A nanobody against a DUF1697 domain-containing protein

The target was a protein containing DUF1697, a domain of unknown function. Its binding site combined loops, strands and helices, with aromatic side chains alongside polar and positively charged ones.

Target sequence: MKSYIALLRGINISGKNKIIMSELKASFVELGYSEVSTYLNSGNVVFLSDVDDSKVISNTIRLMIKKQFELEIPVFIISQEELKDILNNAPNWWGDNNKEIYDNLIFMFPDLSYGEFYDEVGNPKEEYEKVYHYKNAIFWSFSRKDYKKTNWWSKTASSNVSDKITIRTANTVRKIVGMR

Starting nanobody: QVQLVESGGGPVEAGGSLRLSCAASGRTFSRYTMAWFRQAPGKEREFLSVLRWDGFSYSIADSVKGRFTMSRDPAKITVYLQMNGLKPEDTAVYYCAATNFGLPEEFDSSDTYFDWGQGTQVTVSS

Computed backbone of the complex, before any changes:
Amino acid sequence: MKSYIALLRGINISGKNKIIMSELKASFVELGYSEVSTYLNSGNVVFLSDVDDSKVISNTIRLMIKKQFELEIPVFIISQEELKDILNNAPNWWGDNNKEIYDNLIFMFPDLSYGEFYDEVGNPKEEYEKVYHYKNAIFWSFSRKDYKKTNWWSKTASSNVSDKITIRTANTVRKIVGMR
Amino acid sequence: QVQLVESGGGPVEAGGSLRLSCAASGRTFSRYTMAWFRQAPGKEREFLSVLRWDGFSYSIADSVKGRFTMSRDPAKITVYLQMNGLKPEDTAVYYCAATNFGLPEEFDSSDTYFDWGQGTQVTVSS
């Protein structure tokens, strides 16, 4: 069995895509996953799987959500081991627990390449934001006071790629990478 | 920079109601996302509810759904928490929080909010 993390996109916001975490957890158990834990109502799920194929896991969960909750929810799947590797390769400016800095990790779904992402959102404004691409993730940081001056603040939310990514803070990913 | 001031806390008997308010002051952004949290003695801070500046993006924690309602004054940056059917387990310090930036998948993380009020005590007697 291998430990996986599911990141659900766009649930429990504005009374839309309502999923009760206890029901989601029970549904994961019914799929045959074990040691299922959730973190936050935004859909961070840690679990053990016999299946060692992130595409199969992602599709299995997506179809279960469609059947049981009648929702079309994008599901990003990564192993805990792969997330540890990503975090071990964080640039030195990322994740310092500075209350004046937003430290984010952008996950790109399998059907989106970094090149396609970059073509859609454009260059980061290097004076105001820092980015670093590693595998299927992008480290992205900016100061609290400068958020409106960044390019990626608006572009990640409103571009054609916004439904092919999901974003978490450094504190959230550090929590879920260590959960069992 | 925003100053947040909570009011309306106090002692209340079980089954009773309270209405908390949170007023924002100072030179502020026109667009805040505002949230309510609470912290009981010896426990971690718990998310209760969030409301975006536009009034349409709303969420409430399952633990208080049906008893607590968050609302805002459409003319002001003021939010309310109506608390009905109060229980001794609701005894906590209640905090108002605000942010001018928030990721949709981080709305119930306390780290999303940069501005916090001092808190108001709610004490529910049995």

All structures and outcomes were computed, not measured, with each effect judged by comparing predicted interfaces. Residues are numbered sequentially along each chain, not by an antibody scheme.

The starting binder relied mostly on its third hypervariable loop, CDR3, which stretched from the target's Tyr102, Tyr147 and Trp153 past Arg168 and Thr169 to Asn41. CDR2 met the target's Asn12 and Ser14.

The first variant changed the binder's Phe101 to Arg, Leu103 to Met, Asp111 to Glu and Thr112 to Val, all in CDR3, and the modelled interface improved. Phe101 had lain against the target's Tyr102, Phe142 and Trp153, whereas arginine rested on Trp153 and Ala157 and hydrogen-bonded to Thr156 and the Trp153 backbone. Residue 103 exchanged the target's Ile167 for Ile13. The longer Glu111 still bonded to the target's Asn171 and added Thr169 and Arg144, while residue 112 stayed peripheral. No single substitution could be credited, and all four entered the running best.

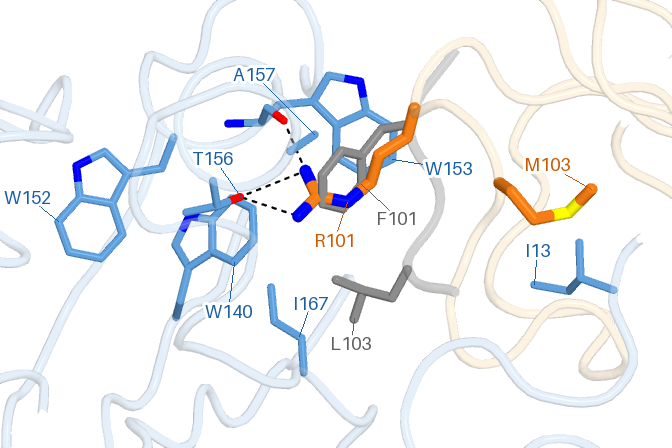
Phe101 to Arg and Leu103 to Met near the target's Ile13, Trp153 and Ile167, with the old binder overlaid on the new pose, old side chains gray, new ones orange and target residues blue. Here and below, any dashes link polar atoms that lie close in one sampled model; the discussion ignores those that don't recur across predictions.

Changing Tyr32 to Asn in CDR1, together with Glu106 to Phe, Phe107 to Asn and Phe114 to Leu in CDR3, brought a large predicted loss. The binder could no longer be placed reliably. Tyr32 had hydrogen-bonded to the target's Lys148 and Glu106 to Thr169 and Thr172, while the phenylalanines had covered the regions around Ile13 and Trp153. Any of these changes could have been responsible.

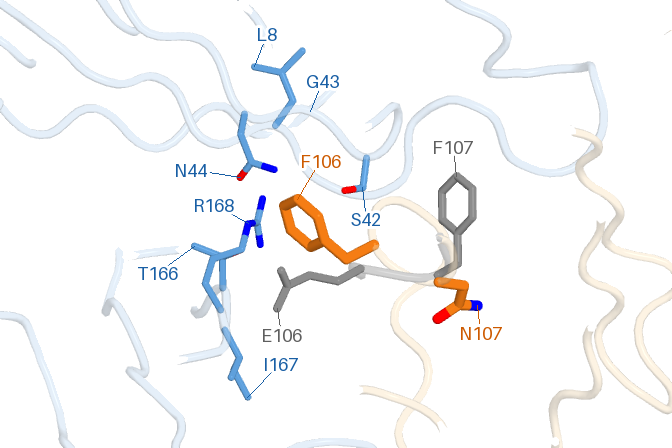
Glu106 to Phe and Phe107 to Asn, overlaid on the earlier pose near the target's Ser42, Ile167 and Arg168.

With Glu106 to Asp alone, predicted affinity fell. Glutamate had lain along the target's Arg168 and hydrogen-bonded to Thr172 and the Thr169 backbone. Aspartate kept only the Arg168 contact. It carries the same charge but is one carbon shorter, so reach probably mattered here.

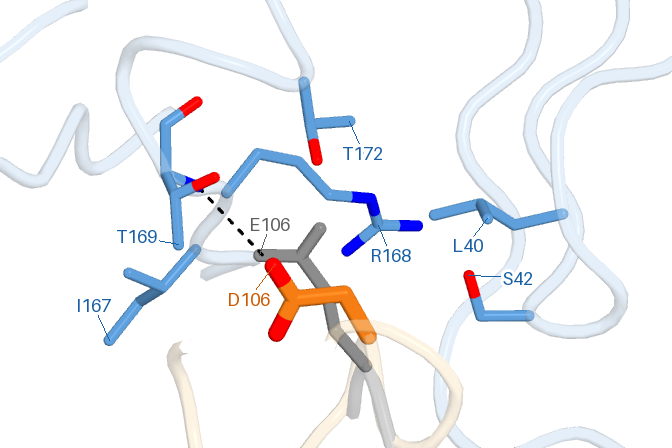
Glu106 to Asp beside the target's Arg168, Thr169 and Thr172.

Computed binding also went down with Asn100 to Gly in CDR3. Asparagine had hydrogen-bonded to the target's Trp153, but glycine merely grazed Tyr147, and the binder's neighbouring Arg101 lost its hold on Trp153 and Thr156. Removing the side chain may have left this stretch too flexible.

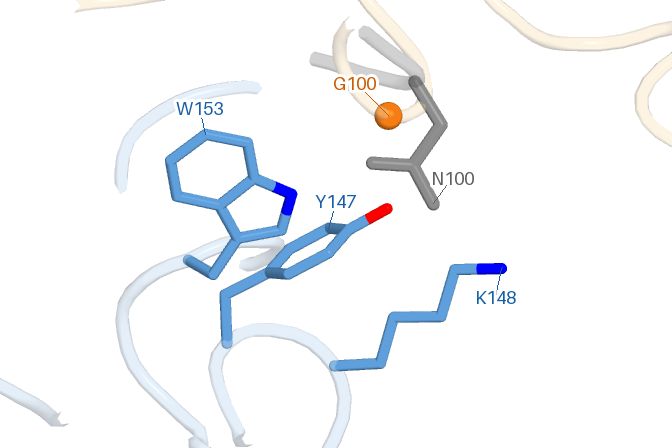
Asn100 to Gly near the target's Tyr147, Lys148 and Trp153.

Ser59 to Asn, in CDR2, left predicted binding about the same and was not kept. Both small polar side chains hydrogen-bonded to the backbone of the target's Asn12, so they appeared interchangeable. A salt bridge from the binder's Glu105 to the target's Arg9 disappeared at no evident cost.

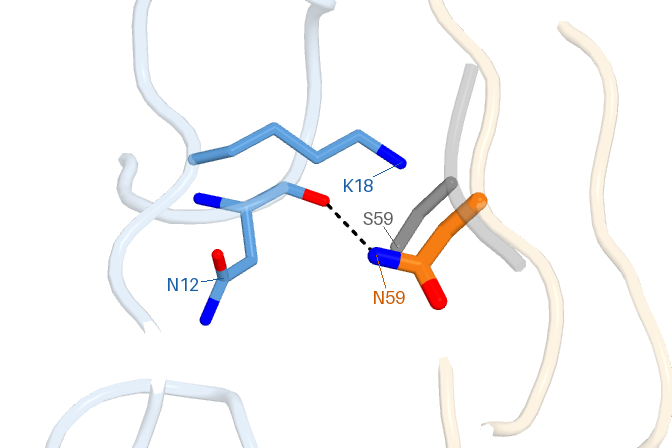
Ser59 to Asn beside the target's Asn12 and Lys18.

Glu106 to Lys was predicted to diminish binding sharply, leaving no dependable model of the complex. Lysine cannot accept hydrogen bonds as glutamate does, and it would bring a positive charge next to the target's Arg168. Together with the aspartate result, this suggested that both charge and length counted.

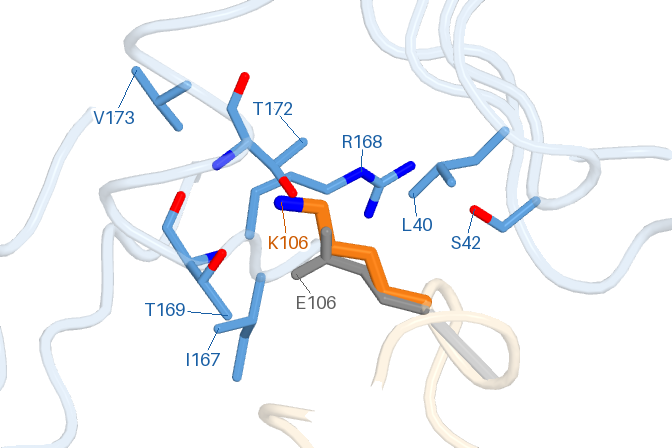
Glu106 to Lys, overlaid on the earlier pose near the target's Arg168, Thr169 and Thr172.

The modelled interface held steady after Phe107 to Tyr, which was set aside. Phenylalanine had nestled among the target's Asn12, Ile13, Asn41 and Ser42. Tyrosine stayed against Ser42 and hydrogen-bonded to the backbones of Ile11 and Asn41, apparently trading packing for polar contacts of similar worth.

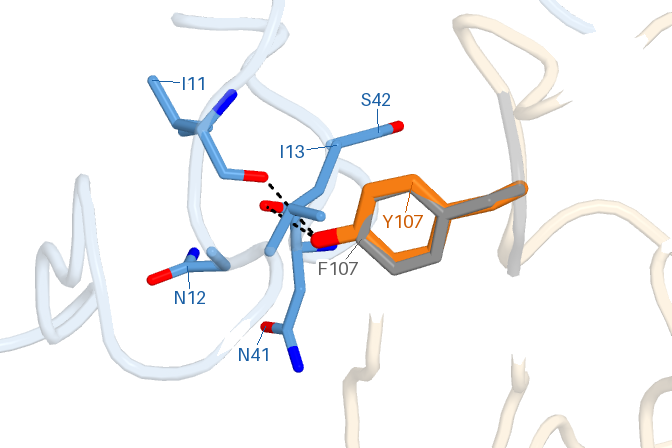
Phe107 to Tyr among the target's Ile11, Asn12, Ile13, Asn41 and Ser42.

Thr99 to Ile, in CDR3, made no appreciable difference to computed binding. Threonine had only brushed the target's Trp153, and isoleucine sat against it, while the binder's Asn100 rearranged its contacts. The added nonpolar contact was not enough to displace the running best.

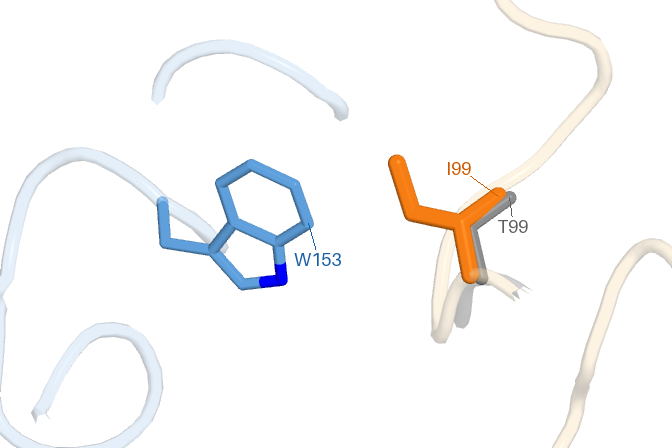
Thr99 to Ile beside the target's Trp153.

Predicted affinity rose with Pro104 to Leu, and this variant became the running best. The CDR3 proline had made no consistent contact, and leucine scarcely reached the target's Ile13, so direct contacts did not explain the gain. Replacing a rigid proline may have let the binder settle differently. Its Val50 now met Ile13, and Tyr58 moved its backbone hydrogen bond from the target's Ser14 to Lys18, which lost its salt bridge with the binder's Asp62.

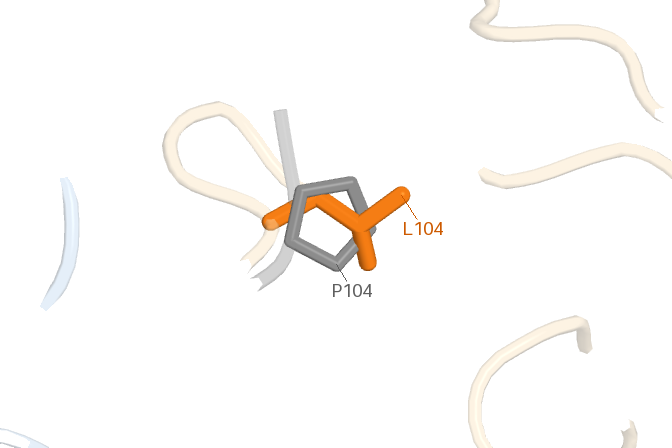
Pro104 to Leu, with no target residue close enough to be drawn.

The next variant combined Phe56 to Lys in CDR2 with Thr99 to Phe, Glu106 to Leu and Val112 to Leu, and the modelled interface deteriorated badly. No trustworthy arrangement emerged. Positions 56, 99 and 112 had touched the target only lightly, so losing Glu106's hydrogen bonds was a plausible cause, though not an isolated one.

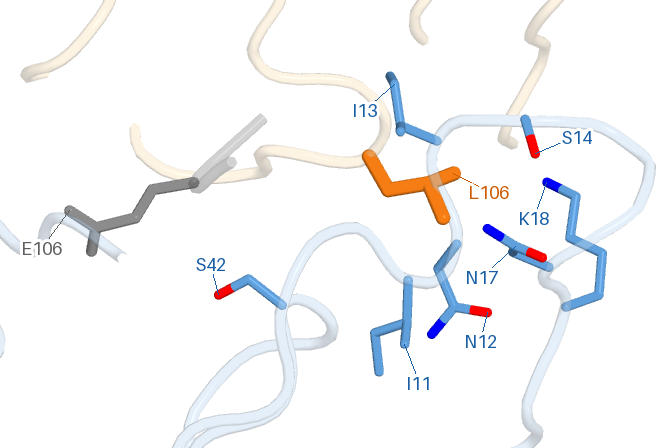
Glu106 to Leu, overlaid on the earlier pose, with the target's Asn12, Ile13, Lys18 and Ser42.

Asn100 to Trp was neutral for predicted binding and was not carried forward. In place of asparagine's bond to the target's Trp153, tryptophan lay against Tyr147 and Lys148 and made backbone hydrogen bonds with Tyr147 and Trp153. The binder's Arg101 meanwhile lost contact with Trp153. Position 100 thus seemed to tolerate a bulky side chain better than having none.

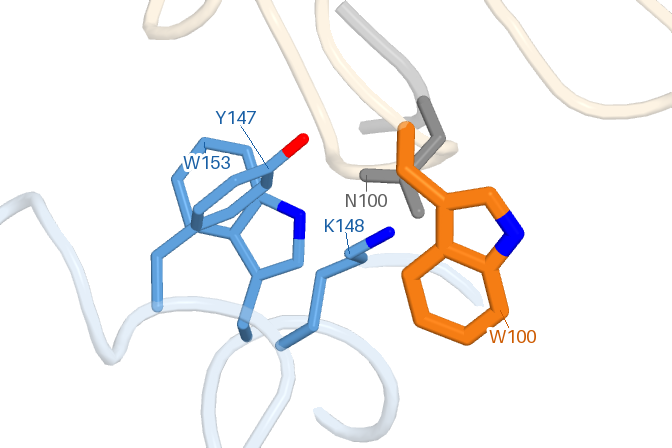
Asn100 to Trp beside the target's Tyr147, Lys148 and Trp153.

Computed binding went down steeply with Asp108 to Phe in CDR3. Aspartate had rested against the target's Leu40 and Asn41, hydrogen-bonding to both the side chain and backbone of Asn41. Phenylalanine touched Asn12, Asn41 and Ser42 but could form neither bond, and the binder's Glu105 lost its bond to the target's Ile167 backbone. Nonpolar bulk seemed a poor substitute at this polar loop.

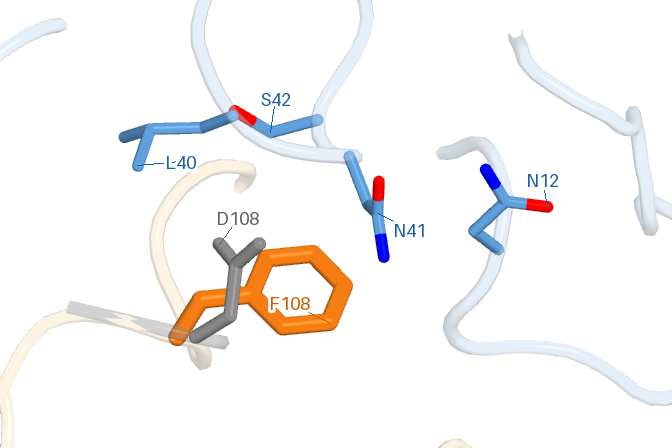
Asp108 to Phe near the target's Asn12, Leu40, Asn41 and Ser42.

Tyr113 to Pro produced a large predicted loss, with the binder's position left uncertain. This CDR3 tyrosine had formed a backbone hydrogen bond with the target's Arg144. Proline lacks an amide hydrogen and restricts the backbone, so it may have broken that bond or distorted the loop.

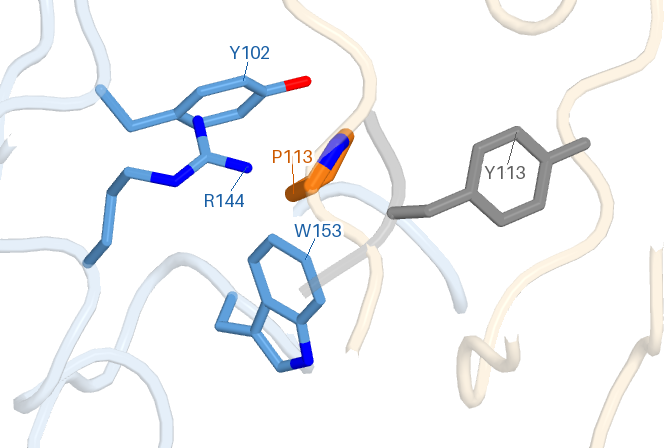
Tyr113 to Pro, overlaid on the earlier pose near the target's Tyr102, Arg144 and Trp153.

Thr99 to Val was predicted to boost binding and joined the running best. Valine resembles threonine with a methyl replacing the hydroxyl, and it turned a glancing contact with the target's Trp153 into packing against both Tyr147 and Trp153. The binder's Asn100 shifted toward Tyr147 and Lys148, and Tyr32 bonded to Lys148, although Arg101 lost some contact with Trp153. Since isoleucine had brought no gain, compact size may have mattered as well as nonpolar character, but isoleucine was tested before Leu104 was present.

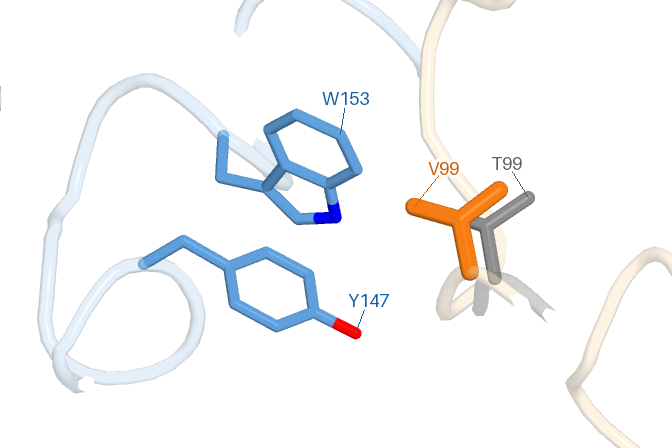
Thr99 to Val beside the target's Tyr147 and Trp153.

Predicted affinity was essentially unchanged by Met103 to Asn, so methionine stayed. By then it lay against the target's Arg9, Ala157, Ile165 and Ile167, of which asparagine retained only Ala157. Either that packing contributed little, or new hydrogen bonds from the binder's Ser57 and Asn100 compensated.

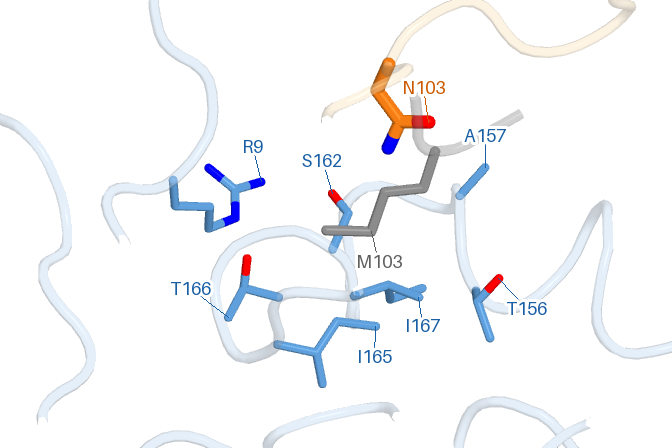
Met103 to Asn near the target's Arg9, Ala157, Ile165 and Ile167.

With Arg101 to Tyr, Asp108 to Asn, Tyr113 to Leu and Phe114 to Tyr together, computed binding dropped heavily, and no credible complex was obtained. Arg101 had bonded through the backbone with the target's Trp153 and Asp108 had bonded to Asn41, while Tyr113 now only skimmed Arg144. Phe114 had sat among the target's Tyr102, Phe142, Arg144, Tyr147 and Trp153, where an extra hydroxyl might fit poorly. The individual effects could not be separated.

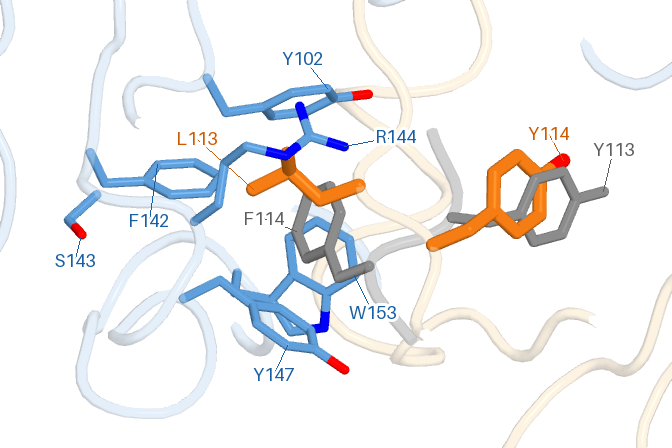
Phe114 to Tyr and Tyr113 to Leu, overlaid on the earlier pose near the target's Tyr102, Phe142, Arg144, Tyr147 and Trp153.

The best design overall carried Thr99 to Val, Phe101 to Arg, Leu103 to Met, Pro104 to Leu, Asp111 to Glu and Thr112 to Val. It represented a large predicted gain over the start, and its interface was modelled with confidence.

Final nanobody: QVQLVESGGGPVEAGGSLRLSCAASGRTFSRYTMAWFRQAPGKEREFLSVLRWDGFSYSIADSVKGRFTMSRDPAKITVYLQMNGLKPEDTAVYYCAAVNRGMLEEFDSSEVYFDWGQGTQVTVSS

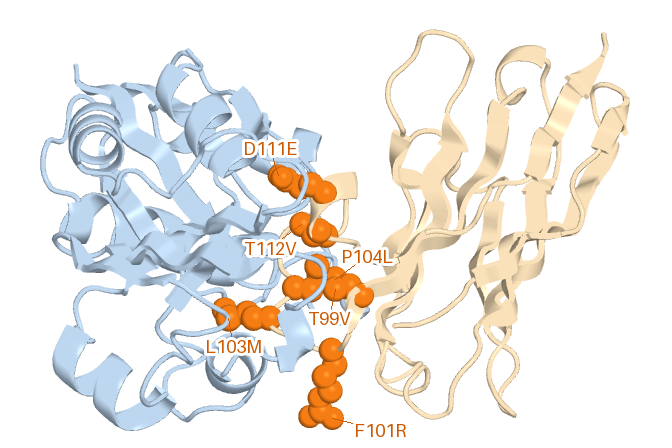
The final complex, with the target pale blue, the binder pale orange and side chains that differ from the start as orange spheres.

For this target, the predictions favored a CDR3 that combined well-placed acidic groups with nonpolar packing. The clearest preferences were for glutamate at binder position 106, reaching the target's Thr169 and Thr172 beside Arg168, and aspartate at 108, bonding to Asn41. The target's aromatic patch around Tyr147 and Trp153 suited a compact valine at 99, and leucine was preferred to proline at 104. Arg101, Glu111 and Phe114 also carried the modelled interface, though none was tested alone. Either phenylalanine or tyrosine served at 107, and positions 59 and 103 each accepted asparagine. The predictions argued against a shorter or positively charged side chain at 106, an aromatic ring at 108, glycine at 100 and proline at 113.